# Mutating a nanobody against a cyanobacterial helix-turn-helix protein

The surface this nanobody covers is a largely hydrophobic helical face, bordered by loops, a strand and several charged side chains. It belongs to a helix-turn-helix domain protein from Cyanophyceae.

Target: MTFGVIFVKDLYKSVVNKYMGLVRLRIREYAKERGWTIKEVSERSGVVYSTLRTYARSPGLATVDVTALQKLARTFDVMMEDLIEVVEE

Starting nanobody: QVKLEESGGGLVQAGRSLRLSCAASEHLSRFSYIGWFRQAPGKERESVAVIFIRFDVTSYADSVKGRFTISRDNAKKTLYLQMNSLKPEDTAVYYCAAKYRGSRTFDSWGQGTQVTVSS

Structure prediction before any mutation:
Amino acid sequence: MTFGVIFVKDLYKSVVNKYMGLVRLRIREYAKERGWTIKEVSERSGVVYSTLRTYARSPGLATVDVTALQKLARTFDVMMEDLIEVVEE
Amino acid sequence: QVKLEESGGGLVQAGRSLRLSCAASEHLSRFSYIGWFRQAPGKERESVAVIFIRFDVTSYADSVKGRFTISRDNAKKTLYLQMNSLKPEDTAVYYCAAKYRGSRTFDSWGQGTQVTVSS
Repeated sequence: MTFGVIFVKDLYKSVVNKYMGLVRLRIREYAKERGWTIKEVSERSGVVYSTLRTYARSPGLATVDVTALQKLARTFDVMMEDLIEVVEE
Repeated sequence: QVKLEESGGGLVQAGRSLRLSCAASEHLSRFSYIGWFRQAPGKERESVAVIFIRFDVTSYADSVKGRFTISRDNAKKTLYLQMNSLKPEDTAVYYCAAKYRGSRTFDSWGQGTQVTVSS
């Protein structure tokens, strides 16, 4: 935590930039495990629904809202790094 | 618990360079993050440079960008910090620290090595 929100933002932006087009978020997987719809994930996390739909649909993100990732990790009770998948293609 | 041991600190003139090393007792792939932190007297500890191991990306504090370079040698289980163009404000105790995969915080710390930069 004291590690710094800005420092974490830089690292996650760097991951998305380095692996542009290959980064996806495991939102659908974690929601399915809990029996939640994407709308329910939005309500529980406080992340805007349209953002969640985009994240859940995207096969490869160009950018990422690190605050949204933090909220999702808390809501799913996982680490932020567990949300990120770099797909090989 | 991993043991982290820093070395390479000392007294150096402003404008000169110094290279810090951090030897780990485990392979670096055991961590999600590993990096360098520093604490000057009367100040809070701050992040200097961190590697996100799984993705091999780095981040630097703005105050050291372009001057400091973090690197690693996986075979030697060693992390490095190359510090160029040193300034008096870089004077601090430098710590190597790591976060295991699954841990919420950096909870593995070395004892620190003093870096003193004089005019």

Numbering runs sequentially along each chain, without an antibody scheme. Every structure and outcome here is computed, with effects judged by comparing predicted interfaces, and nothing is measured.

At the start, the binder's CDR2 lies along target L11, Y12, V15 and Y19, its framework meets target F3 and F7, and CDR1 and CDR3 reach the acidic edge around target D77 and E81. Each design is built from and compared with the best so far, the incumbent. Mutations are always in the binder.

## R30S and S103R

Do R30S and S103R make a better, worse or equivalent binder? An equivalent one, by prediction, so the starting design stays. Position 30 in CDR1 has no lasting contact with either side chain, and position 103 in CDR3 only grazes target M79 before and after. Both seem peripheral.

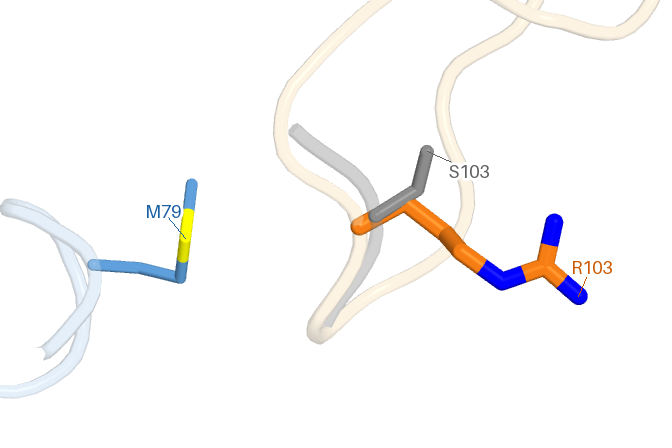
S103R beside target M79, with the old side chain gray, the new one orange and target residues blue, as in all close-ups. In every panel, a dashed line is a polar contact in that particular model; the text counts only contacts that most of the models share.

## Y33I and S103A

Does the design with Y33I and S103A lose or gain affinity? It is predicted to gain, and becomes the incumbent. Isoleucine in CDR1 keeps tyrosine's contact with target L11 but cannot hydrogen-bond to target Y12, while A103 still just brushes target M79. The pose shifts: binder S47 moves from target F7 to I6, V50 leaves target F3, and S32 loses its hydrogen bond to target E81. These contacts do not explain the gain, and neither mutation can be credited alone.

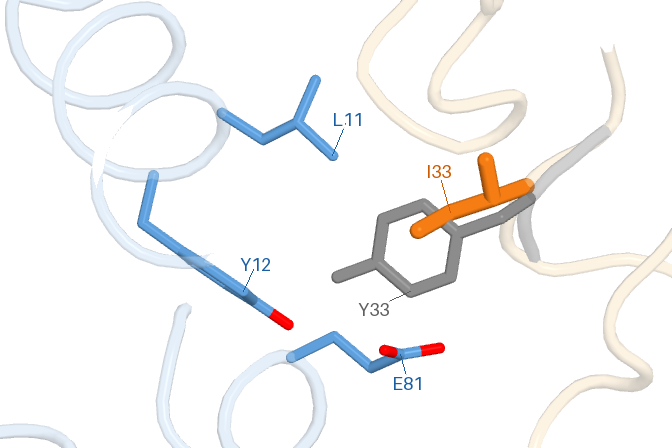
Y33I with target L11, Y12 and E81.

## F55W

Does F55W damage the interface? Yes, predicted binding suffers badly. In CDR2, F55 nestles among target V15, Y19, E81, I84 and V86, with backbone hydrogen bonds to K18 and Y19. Tryptophan gives up K18 and Y19, reaching Y12 and the I84 backbone instead. The pose moves, and binder R54 loses its own bond to that backbone, though it gains a salt bridge to target D82. The larger ring probably fits this hydrophobic pocket poorly.

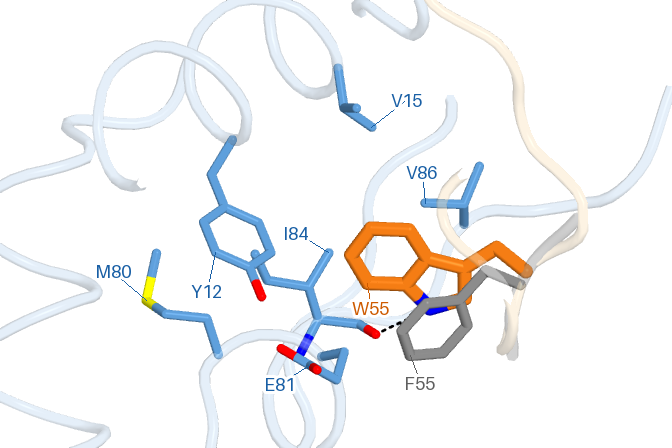
F55W with target Y12, V15, M80, E81, I84 and V86, the old binder laid onto the new pose.

## I33Y and F52L

Is binding lower or higher after I33Y and F52L? Higher, in the model, and both carry forward with A103. The restored tyrosine rests against target L11, as isoleucine did. Leucine in CDR2 keeps target L11 and Y12 but drops phenylalanine's contacts with V15 and E81. Binder S47 and S59 now meet target F7, and V57 trades target K18 for L11. A smaller residue at 52 may let CDR2 settle against the helix, though its effect is not isolated.

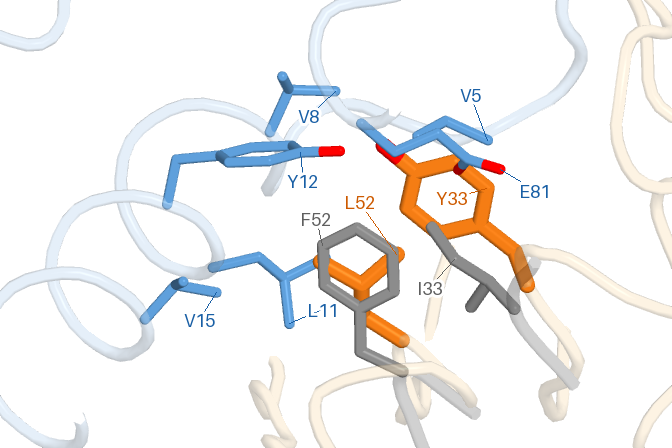
F52L and I33Y with target V5, V8, L11, Y12, V15 and E81.

## S32P and A103V

Do S32P and A103V tend to improve or spoil binding? They are predicted to spoil it. In CDR1, S32 lightly touches target E81, whereas proline leans on M79. V103 loses alanine's faint contact with M79. Binder V50 gains target L11 and K99 gains M79, but Y33 comes off L11. Proline may constrain the loop enough to displace its neighbour.

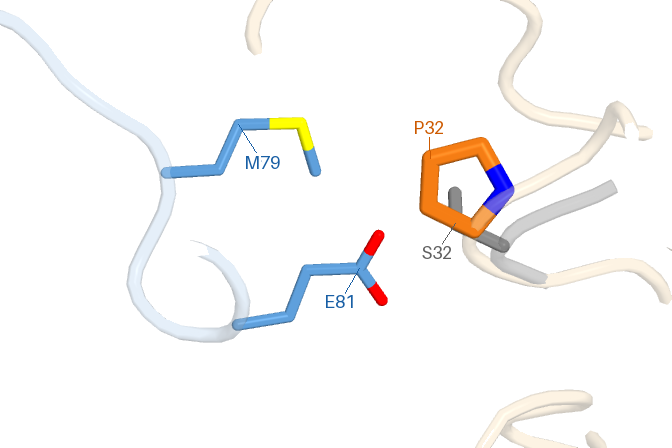
S32P with target M79 and E81.

## Y33W and F55W

Is the design with Y33W and F55W better, worse or equivalent? Far worse, by prediction. Position 33 leaves target L11 for F3. W55 keeps phenylalanine's contacts this time and adds target Y12, yet binder R54 loses its hydrogen bonds to the backbone of target E81 and I84. R54 suffers with both W55 designs, suggesting that the extra bulk disturbs it.

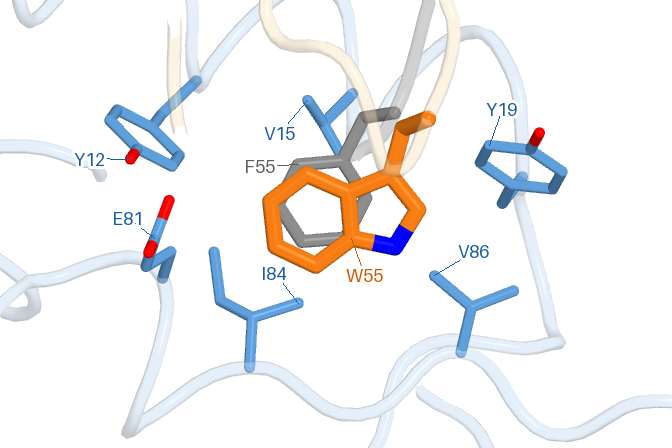
F55W with target Y12, V15, Y19, E81, I84 and V86.

## L52H and T58P

Do L52H and T58P lose or gain affinity? Predicted affinity falls sharply, and the model cannot place the binder reliably. In the incumbent, L52 covers target L11 and Y12, and T58 skims L11 and S14. A polar histidine may suit that greasy patch poorly, and proline may distort the CDR2 strand. Either could be responsible.

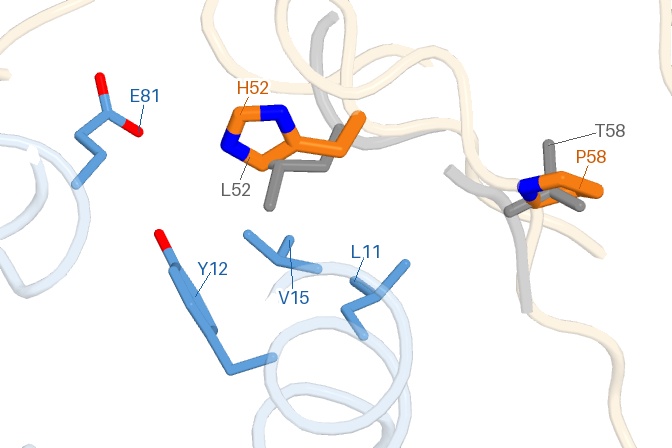
L52H and T58P laid onto the earlier design's pose, with target L11, Y12, V15 and E81.

## Y33K

Does Y33K harm the interface? Yes, modelled binding suffers. Tyrosine sits against target L11, while lysine only brushes L11 and Y12. Binder V57 also loses L11, although S32 gains a hydrogen bond to target E81. A flexible, charged side chain seems a poor cover for this leucine.

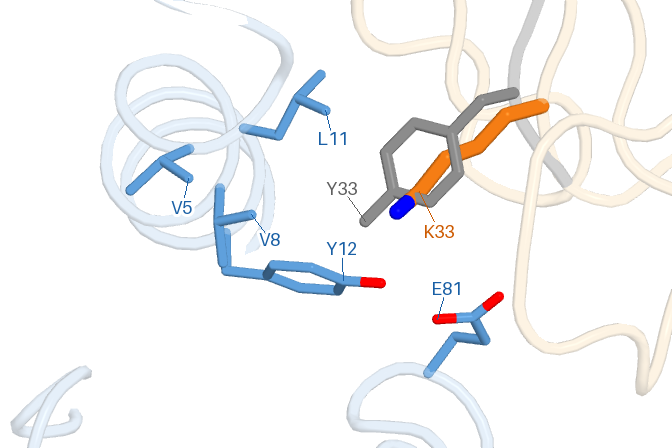
Y33K with target V5, V8, L11, Y12 and E81.

## F55M

Is binding lower or higher after F55M? It is predicted to be lower. Methionine retains target V15, E81 and I84 and the backbone bond to Y19, but loses the packing against Y19 and V86 and the bond to K18. New hydrogen bonds from binder Y33 to target Y12 and E81 do not compensate. A slim chain apparently fills the pocket less well than a flat ring.

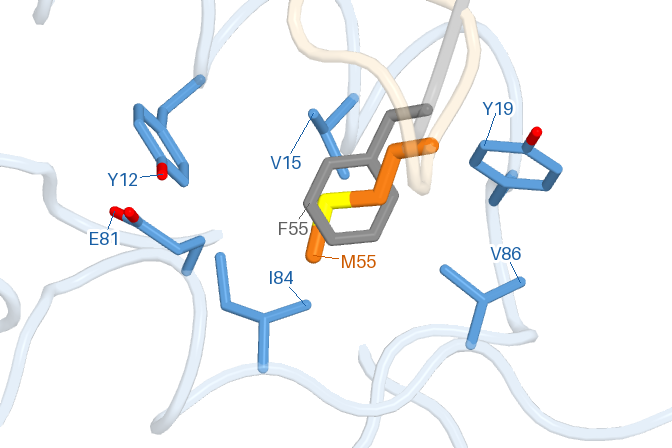
F55M with target Y12, V15, Y19, E81, I84 and V86.

## F55Y and R104Q

Do F55Y and R104Q improve or spoil binding? The prediction is that they spoil it. Tyrosine keeps target V15, Y19 and V86 but loses E81, I84 and the backbone bond to Y19. In CDR3, glutamine gives up arginine's salt bridge to target D77 and most of its contact with M79. Binder R54 loses its bonds to the target backbone and F37 leaves target F3, while K99 pairs with target E81. The added hydroxyl and the missing charge are both plausible causes.

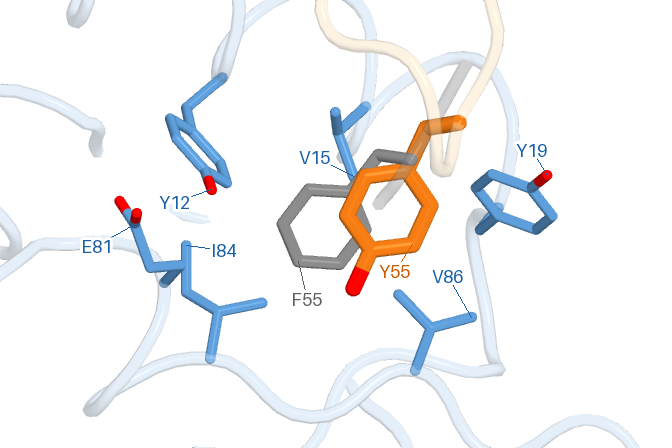
F55Y with target Y12, V15, Y19, E81, I84 and V86.

## L52R and F55L

Do L52R and F55L give a better, worse or equivalent binder? A much worse one is predicted, with no trustworthy placement on the target. Arginine brings charge to the position covering target L11 and Y12, and leucine removes the ring that spans V15 to V86. Weakening both hydrophobic contacts together may leave CDR2 little to hold.

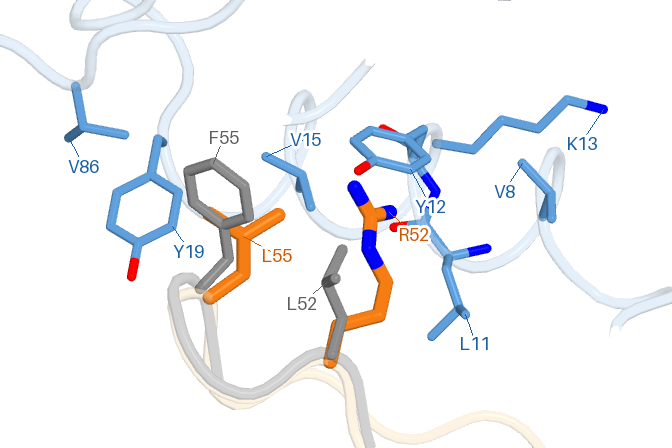
F55L and L52R laid onto the earlier design's pose, with target V8, L11, Y12, K13, V15, Y19 and V86.

## S59G and R101G

Is affinity lost or gained with S59G and R101G? Much is lost, according to the model. S59 in CDR2 fits against target F7 and L11, whereas glycine only skims I6 and L11. Position 101 in CDR3 swaps a faint contact with target E81 for one with M79. The binder shifts, and despite new hydrogen bonds from S32 and S47, Y33 leaves target L11, S47 leaves F7, and R54 loses the I84 backbone. The glycines may loosen the loops as well as removing contact surface.

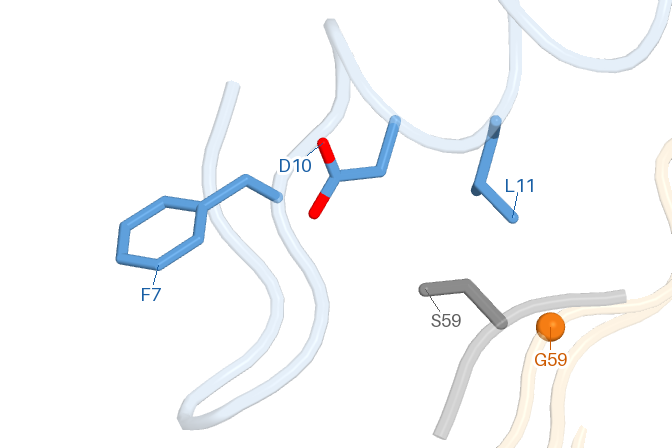
S59G with target F7, D10 and L11.

## T105Y

Does T105Y damage the interface? No, predicted binding holds, and the incumbent stays. Neither threonine nor tyrosine at this CDR3 position keeps a steady hold on the target, so the added ring seems to have nothing to offer.

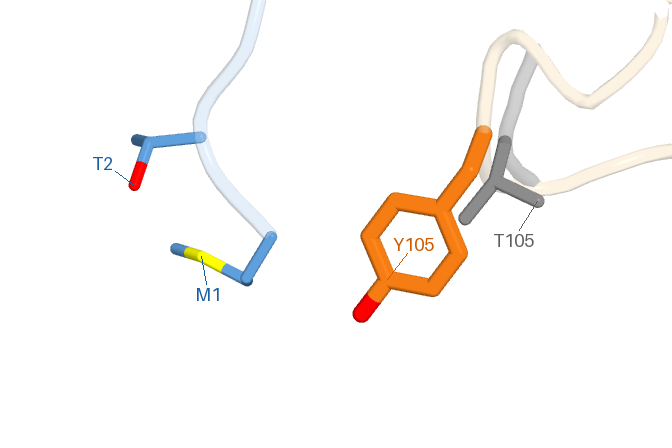
T105Y with target M1 and T2.

## L52M and R54I

Is binding lower or higher after L52M and R54I? Much lower, by prediction. Methionine keeps target Y12 but trades L11 for E81, and binder V57 loses L11 too. Isoleucine at 54 has no stable contact, forfeiting arginine's hydrogen bonds to the backbone of target E81 and I84. Relief from the like charge of target R26 and a new salt bridge from binder K99 to E81 apparently cannot offset these losses.

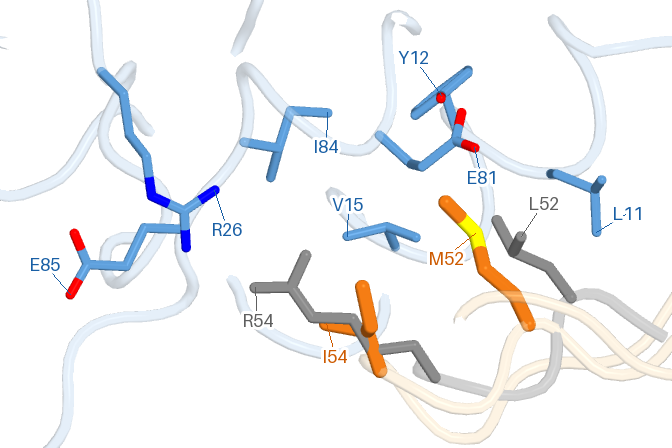
L52M and R54I with target L11, Y12, V15, R26, E81, I84 and E85.

## S32V and T58I

Do S32V and T58I tend to improve or spoil binding? They seem to do neither in the model, so they are not kept. V32 exchanges serine's light touch on target E81 for contact with M79, and I58 grazes target L11 and S14 as threonine does. Binder R101 gains M79 and salt bridges to target E81 and D82, while F55 loses its backbone bond to target Y19. These changes may cancel.

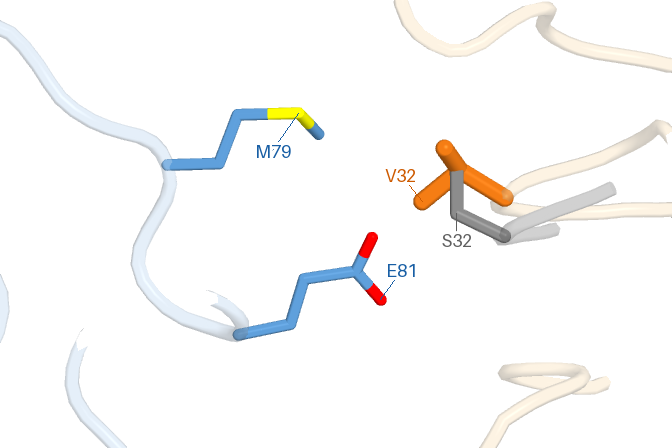
S32V with target M79 and E81.

## L52I and R104G

Is the design with L52I and R104G better, worse or equivalent? It is predicted to be worse. Isoleucine still meets target L11 and Y12, but glycine abandons arginine's hold on D77 and M79. Binder Y33 and V57 slip off L11 and S47 off target F7, though S32, Y33 and S47 gain hydrogen bonds. Both designs lacking R104 fare worse, which hints that its salt bridge matters, but each carries another mutation.

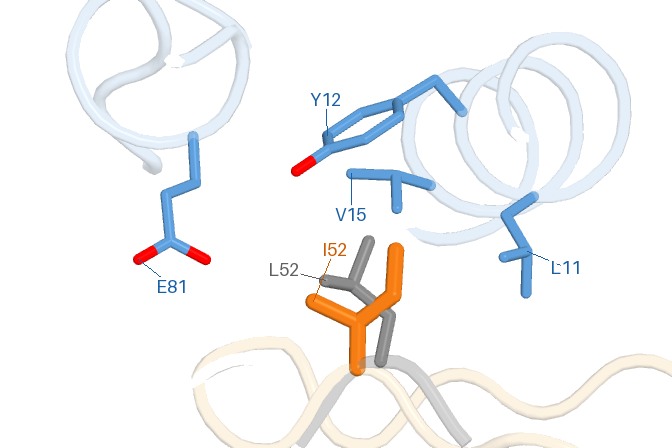
L52I with target L11, Y12, V15 and E81.

## L52F and F106V

Do L52F and F106V lose or gain affinity? They lose predicted affinity. Phenylalanine at 52 adds target V15 and E81 to L11 and Y12, while valine in CDR3 loses F106's slight contact with target F3. Binder V57 moves from L11 back to target K18, S59 leaves target F7, and F55 loses its backbone bond to K18. This partly reverses the changes seen with F52L, supporting a preference for leucine without proving it.

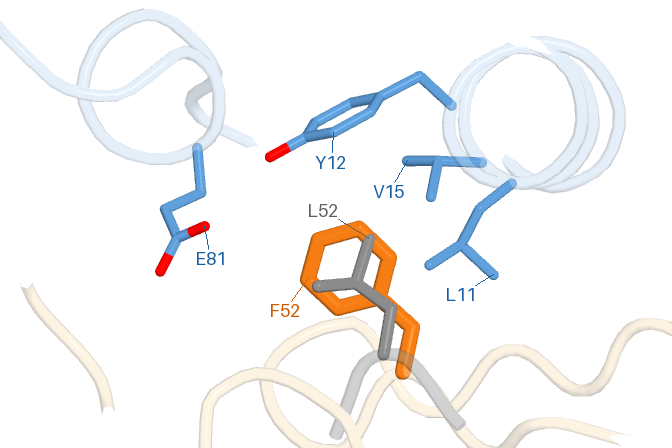
L52F with target L11, Y12, V15 and E81.

## Y33W and F55P

Do Y33W and F55P hurt the interface? Yes, severely in the prediction, which finds no dependable binding position. Tryptophan enlarges the residue lying against target L11. Proline removes the aromatic ring from the pocket and restricts a backbone that hydrogen-bonds to target K18 and Y19. The two effects cannot be separated.

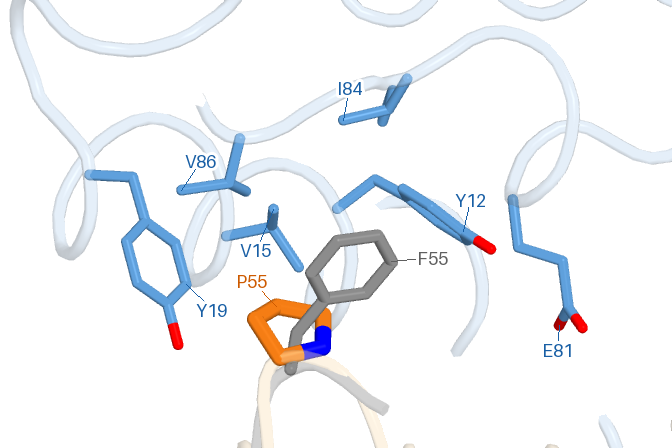
F55P laid onto the earlier design's pose, with target Y12, V15, Y19, E81, I84 and V86.

## K99Q

Is binding lower or higher after K99Q? It is predicted to be higher, making this the incumbent. Lysine in CDR3 forms a salt bridge with target E81 in the starting design, but by now only brushes M79, as glutamine does. Binder S32 gains a hydrogen bond to E81. Removing an unpaired charge may help, since that bond also appears in poorer designs and is unlikely to be the whole explanation.

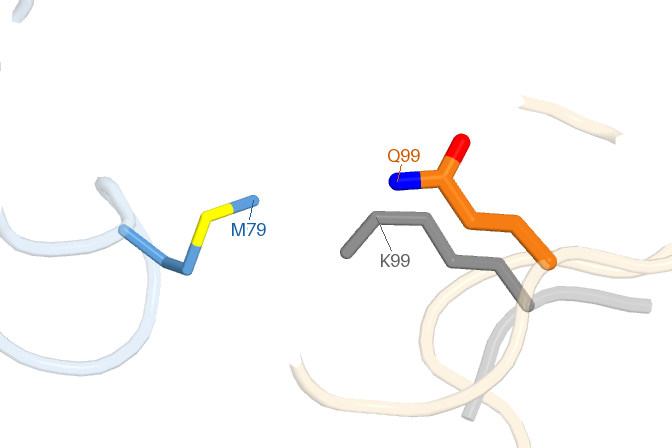
K99Q beside target M79.

## What this target wants from a binder

The best design carries F52L, K99Q and S103A. It is predicted to bind far better than the start, with a confidently modelled interface.

Final nanobody: QVKLEESGGGLVQAGRSLRLSCAASEHLSRFSYIGWFRQAPGKERESVAVILIRFDVTSYADSVKGRFTISRDNAKKTLYLQMNSLKPEDTAVYYCAAQYRGARTFDSWGQGTQVTVSS

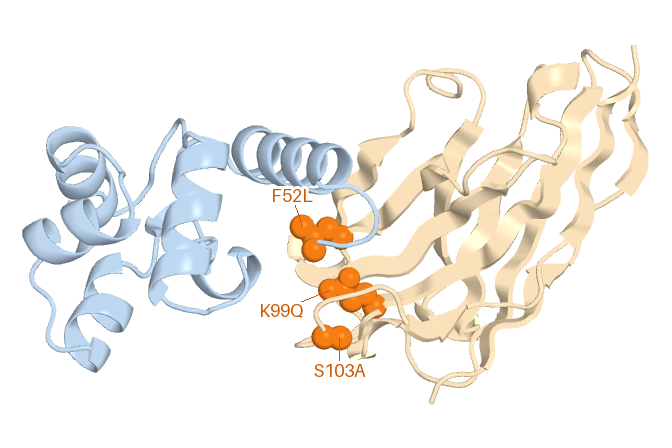
The final complex, with the target pale blue, the binder pale orange and side chains that differ from the start as orange spheres.

The predictions favor an interface carried by CDR2. Binder position 55 prefers phenylalanine in the pocket formed by target V15, Y19, I84 and V86: tryptophan and methionine each do worse on their own. Target L11 appears to want hydrophobic cover, supplied by binder Y33, L52 and V57, while S47, V50 and S59 fit against target F7, and F37 and F106 meet F3.

Around this core, the favored design keeps binder R54 bonded to the backbone of target E81 and I84, and D56 paired with target K18. At the acidic edge, R104 pairs with target D77, S32 and R101 engage E81, and neutral glutamine is preferred to lysine at 99.

The predictions argue against lysine at 33 and against resizing the ring at 55. From paired mutations only, they also discourage polar residues at 52, proline or glycine in the contacting loops, and removing R54 or R104. Changes tried at the fringe, such as R30S and T105Y, leave predicted binding about the same.